User: The target is the bleomycin resistance protein from Sinomicrobium oceani, possibly just one domain of it, and the binder is a nanobody.

Target sequence: MLKAIHPKLPMRNKNQTRDFYLRKLGFKEFGQADFEGYLMIEKDSVQLHFFEFVDLDPKENYGQVYIRTDTIDALYQQLLERNISIHPNGALENKLWGQREFSILDPDNNLLTFGQDIKKHRY

Starting nanobody: QVQLQESGGGLVQAGGSLRLSCAASGSGSIILETGWYRQAPGKEREQVAGITRSGGTNYADSVKGRFTISRDNDTVYLQMNSLKPEDTAVYYCAAIAIDLDEHFMLLAYWGQGTQVTVSS

Folding the sequences together gives this model.
């Protein structure tokens, strides 16, 4: 039985990534050990890992995650209040594929898309 | 990115036919599905028909048997037969695509719309 999946994303600067996810997105560090060049963070039931890649070109970073939530409107408002920039093509809206979504970029251009199932009314 | 241009709308009497065209252009995207959507005044926009990258089609129940979606190269067509006054709406072409230049985001691209008016 598989238990969980934890994405590993690149970061150029561990302190920059720690600051963004903890202070801006409300994550907490996971684990007791502080490994050089590696970061583990969690919020609610979501856990992300980062490996240091100092020479990463952000324009070539294809790292991304899709994070499901059941409180997307409240989450979106919280992030706006913390001055997090929304991706220009990723504003909060109902999508044709049945998801209400928005997207942000972290400091290394990892794409975080947040999504919630749209419930349709029946006739 | 994808640019979509609709054409073929107009005024037609009930029982008549129209053929809508949606020409796609642009680069840096992989189109997964192209569809036709419609919106009558005061109503929500609804999908009328769709065609996937592999050629699979889908239709709203209200148009099955009357409308046919097809694709030829970069142009998607909606053949509308046996038109009814309730088919009156602005018809939009939309493409669901992966944008290779925007972090492989799944995005929707819309045309400007074309009016279809069916008189009784």
């Amino acid at each position: 039985m598989l238990k969980a999946i934890h994405p590993k994303l690149p970061m150029r600067n561990k302190n920059q990534t720690r600051d963004f996810y903890l202070r801006k997105l409300g994550f907490k560090e996971f684990g007791q050990a502080d490994f050089e060049g590696y970061l583990m963070i969690e919020k609610d039931s979501v856990q992300l890992h980062f490996f240091e890649f100092v020479d990463l070109d952000p324009k070539e970073n294809y790292g991304q995650v899709y994070i499901r939530t059941d409180t997307i409107d409240a989450l979106y408002q919280q992030l706006l209040e913390r001055n997090i920039s929304i991706h220009p093509n990723g504003a909060l809206e109902n999508k044709l594929w049945g998801q209400r979504e928005f997207s942000i970029l972290d400091p290394d251009n990892n794409l975080l898309t947040f999504g919630q199932d749209i419930k349709k009314h029946r006739y | 990115q994808v640019q979509l241009q609709e054409s073929g709308g107009g005024l037609v009497q009930a029982g008549g036919s129209l053929r809508l065209s949606c020409a796609a252009s642009g680069s840096g995207s992989i189109i997964l599905e192209t569809g036709w959507y419609r919106q009558a005044p005061g109503k929500e926009r609804e999908q009328v028909a769709g065609i996937t990258r592999s050629g699979g089609t889908n239709y709203a129940d209200s148009v099955k048997g009357r409308f046919t979606i097809s694709r030829d190269n970069d142009t998607v067509y909606l053949q509308m037969n046996s038109l009814k006054p309730e088919d009156t709406a602005v018809y939009y072409c939309a493409a669901i695509a992966i944008d290779l230049d925007e972090h492989f985001m799944l995005l929707a691209y819309w045309g400007q719309g074309t009016q279809v008016t069916v008189s009784s």

What is the site like?

Expert: It spans strands and loops, including target K95, L96 and W97, the polar H87 and N89, and the stretch from K59 to Q64. The nanobody meets it mainly through CDR3. All structures and binding outcomes here are computed predictions, not laboratory measurements. Numbering is sequential along each chain, not an antibody scheme.

User: What does the first trial, A94L, do?

Expert: Binder A94, at the base of CDR3, only grazes target L96. Leucine is predicted to weaken binding, and no reliable pose emerges. There may be too little room for it, so the starting design remains the parent sequence.

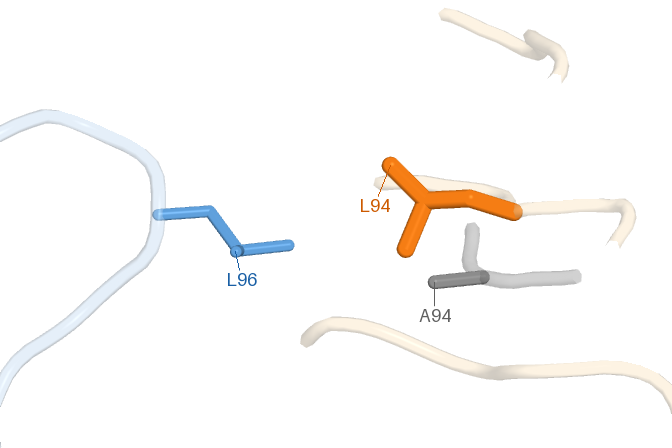
A94L beside target L96, with the old side chain gray, the new one orange and target residues blue. Only one of the repeated predictions is pictured each time, with dashes for its possible hydrogen bonds; some don't hold up in repeat predictions, and the text doesn't count them.

User: And E102L?

Expert: E102, in CDR3, hydrogen-bonds to target H87 and N89. The substitution leaves predicted binding about the same and is not kept. Leucine rests against N89 instead, suggesting those bonds are dispensable.

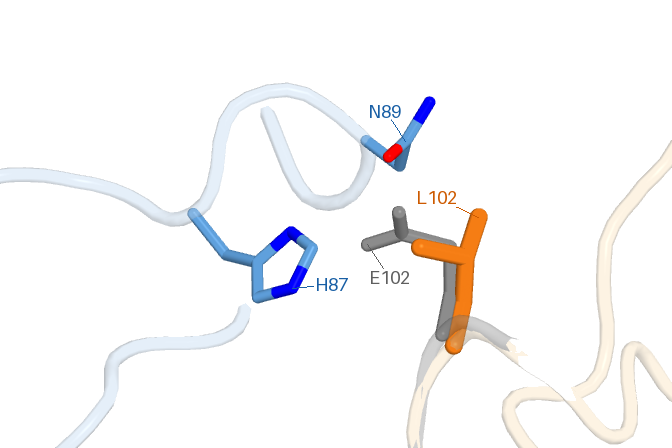
E102L with target H87 and N89.

User: What about I96R?

Expert: Binder I96, in CDR3, packs against target L96 and W97. Arginine brings a large predicted loss, with no dependable pose. A long, charged side chain probably suits this hydrophobic patch poorly.

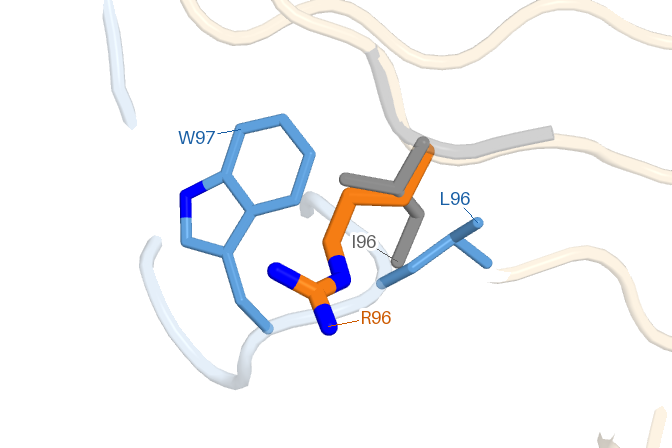
I96R with target L96 and W97.

User: How does L106G fare?

Expert: L106, also in CDR3, lies against target W97. The variant is predicted to bind far worse and cannot be placed with confidence. Glycine removes the side chain covering the tryptophan and may also loosen the loop.

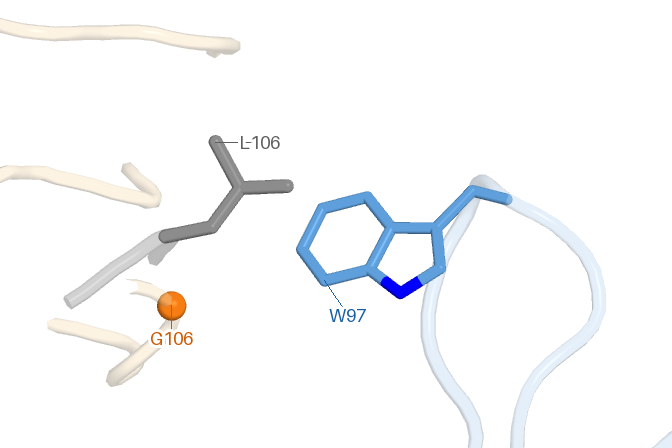
L106G with target W97.

User: And A108D?

Expert: A108, late in CDR3, touches target L96. Aspartate outperforms it in silico and enters the parent sequence. It keeps that contact, hydrogen-bonds to the L96 backbone and forms a salt bridge with target K95. These additions apparently outweigh repulsion from nearby target E93.

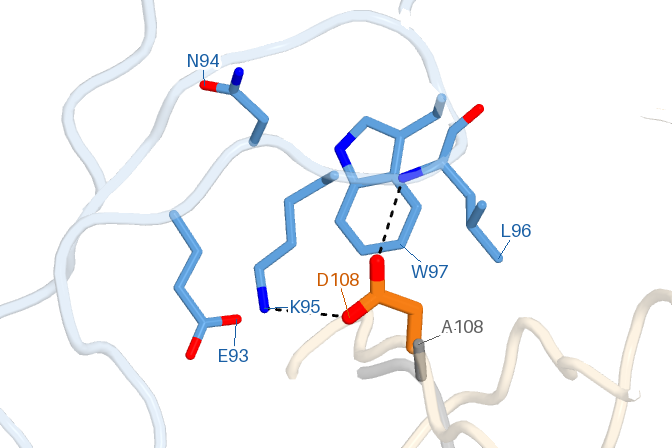
A108D with target E93 through W97.

User: What does E102T do?

Expert: Binder E102 still hydrogen-bonds to target H87 and N89. Threonine performs about equally in silico, so glutamate stays. It simply leans on H87, again suggesting that the bonds add little.

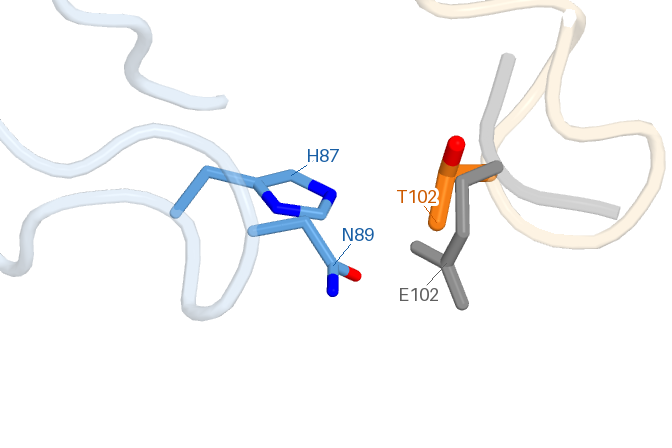
E102T with target H87 and N89.

User: And F104Y?

Expert: F104, in CDR3, sits against target Y62. Predicted binding hardly moves, and phenylalanine is retained. Tyrosine makes the same contact, so its hydroxyl seems to offer nothing extra.

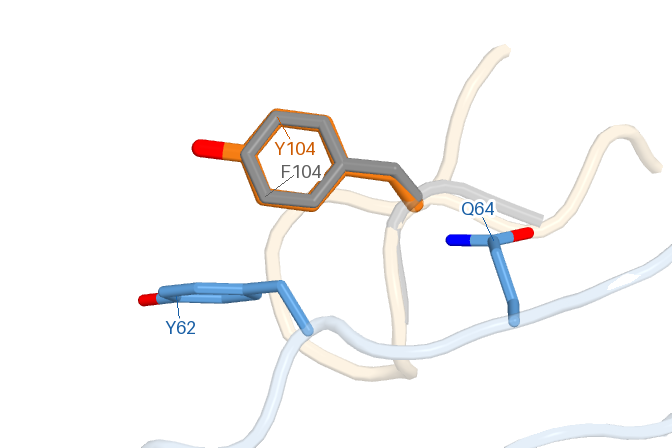
F104Y with target Y62 and Q64.

User: What happens with D108L?

Expert: Binder D108 pairs with target K95 and bonds to the backbone of target L96. Leucine is predicted to weaken binding sharply, leaving no trustworthy pose. It can form neither polar interaction, and since alanine was tolerated, its bulk probably hurts too.

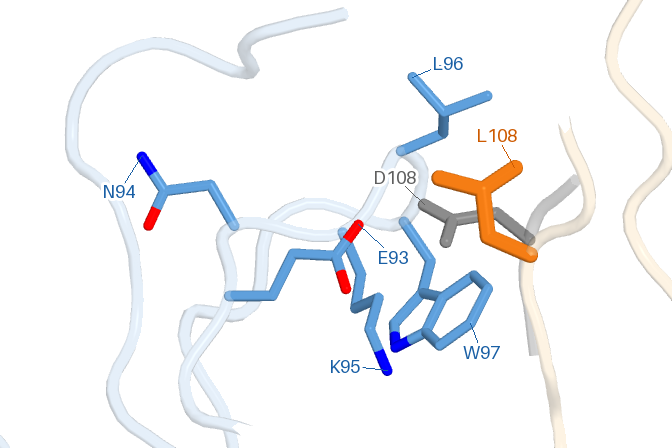
D108L with target E93 through W97.

User: What about I96V?

Expert: Binder I96 contacts target L96 and W97. The trial is a computed tie, and isoleucine stays. Valine reaches both residues, while binder framework W110 gains contact with target Y123. Valine shares isoleucine's beta-branched shape, which may preserve the fit.

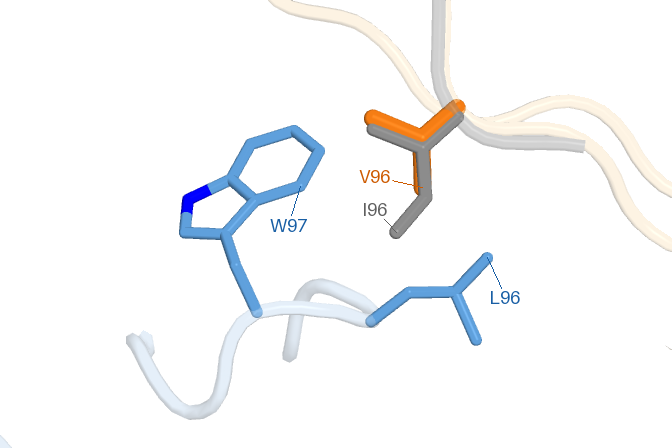
I96V with target L96 and W97.

User: And E102S?

Expert: This again replaces the glutamate bonded to target H87 and N89. The prediction is essentially unchanged, so serine is not adopted. It keeps a hydrogen bond to N89, while binder framework Y37 and Q47 lose contact with target Y123, at no evident net cost.

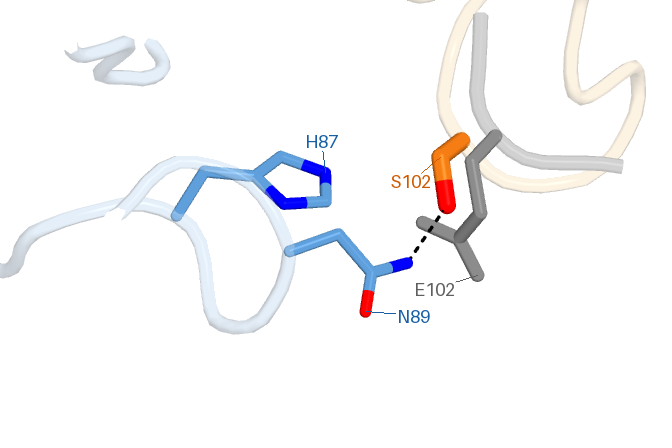
E102S with target H87 and N89.

User: What do N58S and E102K do together?

Expert: N58, in CDR2, has no consistent target contact, while binder E102 bonds to target H87 and N89. The pair yields a predicted gain, and both join the parent sequence. S58 likewise finds no steady partner, K102 lies against target K59 and Y62, and binder W110 picks up target Y123. Reaching the K59 loop may help, but this trial cannot separate the substitutions.

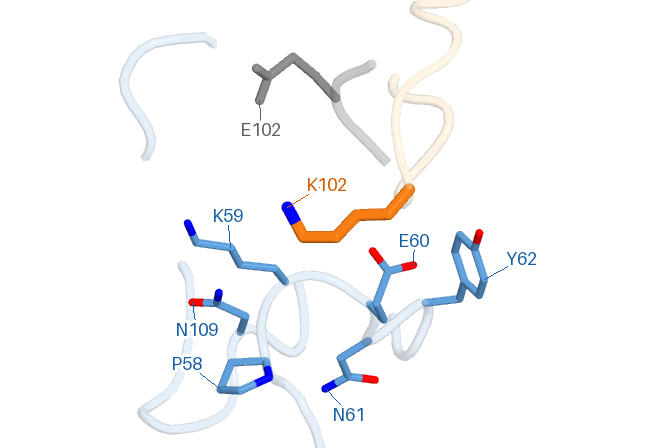
E102K with target P58 through Y62 and N109, the old binder laid onto the new pose.

User: And L106V with D108E?

Expert: Binder L106 touches target W97, and D108 engages target K95, L96 and W97. The combination underperforms in silico and is dropped. V106 still meets W97, and E108 keeps the backbone bond but touches K95 without a salt bridge. Binder H103 gains a hydrogen bond to target H87, while framework Y37, R45 and W110 lose target Y123. The missing salt bridge is a plausible cause, though either substitution could be responsible.

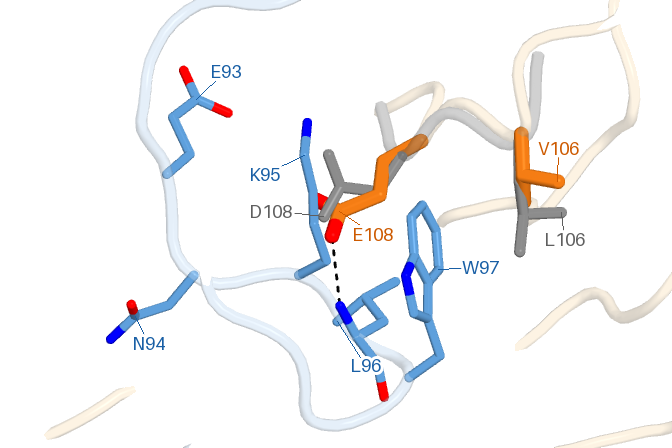
L106V and D108E with target E93 through W97.

User: How does D99Y fare?

Expert: D99, in CDR3, just brushes target N89. Tyrosine is predicted to strengthen binding and is carried forward. It too only skims N89, so its own contacts do not explain the result. Binder K102 gains a salt bridge with target E60 and a hydrogen bond to target Y62, hinting at an indirect effect on the loop.

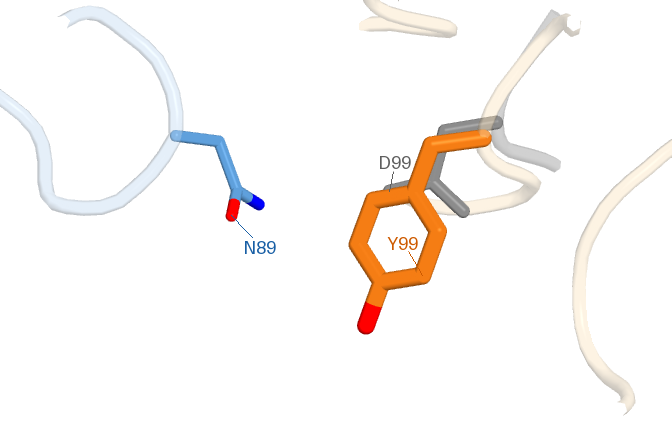
D99Y with target N89.

User: What about I96F with L106G?

Expert: Binder I96 and L106 both meet target W97, and I96 also meets target L96. This pair underperforms the parent sequence by a wide margin in silico. F96 keeps both contacts and the G106 backbone hydrogen-bonds to target K95, but binder D108 loses its salt bridge and its W97 contact. L106G was very damaging alone and may suffice to explain this, leaving phenylalanine's effect unclear.

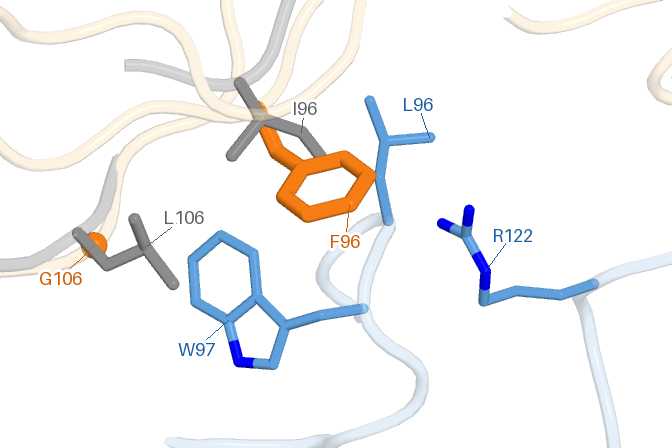
I96F and L106G with target L96, W97 and R122.

User: And I96L?

Expert: Binder I96 spans target L96 and W97. With leucine, the nanobody is predicted to bind worse, so isoleucine remains. The new side chain touches only W97. Given that valine was tolerated, branching near the backbone seems to matter as well as hydrophobicity.

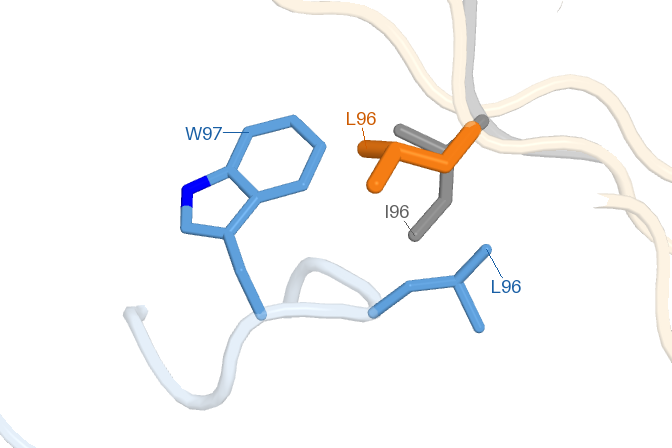
I96L with target L96 and W97.

User: What does H103L do?

Expert: H103, in CDR3, hydrogen-bonds to the backbone of target N61, G63 and N109, and nestles against Y62, Q64 and L111. The substitution causes a large predicted loss. Leucine retains only the L111 contact and the bond from its own backbone to Q64. Binder K102 also loses its bond to target Y62 and touches K59. Histidine's polar ring likely anchors the loop in a way leucine cannot.

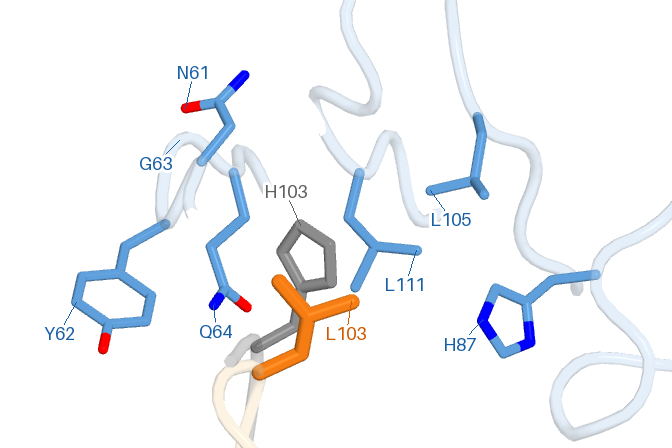
H103L with target N61 through Q64, H87, L105 and L111.

User: And K102L?

Expert: Binder K102 has a salt bridge with target E60 and a hydrogen bond to Y62. Predicted binding holds roughly level, and lysine stays. Leucine lies along target K59, E60, N61 and Y62, so packing can apparently stand in for the polar interactions.

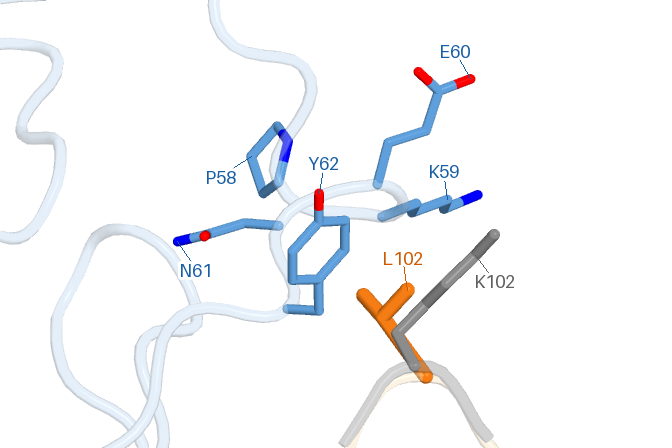
K102L with target P58 through Y62.

User: Which design is best overall?

Expert: The one carrying N58S, D99Y, E102K and A108D. It is predicted to bind far better than the start, with a confidently modelled interface.

Final sequence: QVQLQESGGGLVQAGGSLRLSCAASGSGSIILETGWYRQAPGKEREQVAGITRSGGTSYADSVKGRFTISRDNDTVYLQMNSLKPEDTAVYYCAAIAIYLDKHFMLLDYWGQGTQVTVSS

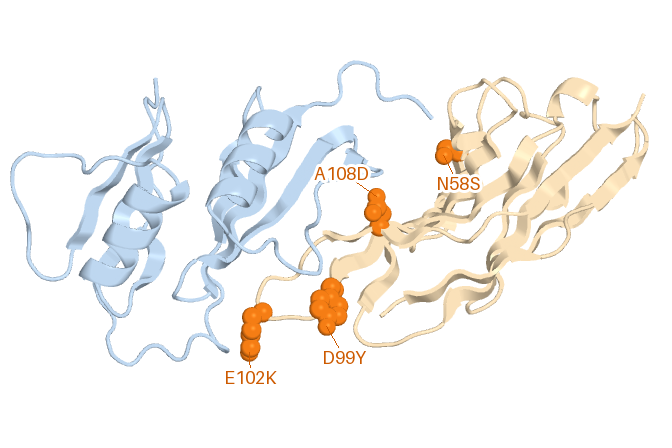
The final complex, with the target pale blue, the binder pale orange and side chains that differ from the start as orange spheres.

User: What does this target want from a binder?

Expert: The predictions favor hydrophobic cover for target L96 and W97, from isoleucine or valine at binder position 96 and leucine at 106, with framework Y37 and W110 alongside. They also favor two polar anchors: aspartate at 108, pairing with target K95, and histidine at 103, bonding to the target backbone. Binder M105 and L107 contact target N89 but were not varied.

Binder position 102 accepts varied side chains, 104 takes phenylalanine or tyrosine, and tyrosine is preferred to aspartate at 99, perhaps indirectly. The predictions argue against arginine at 96, glycine at 106, and leucine at 94, 96, 103 or 108.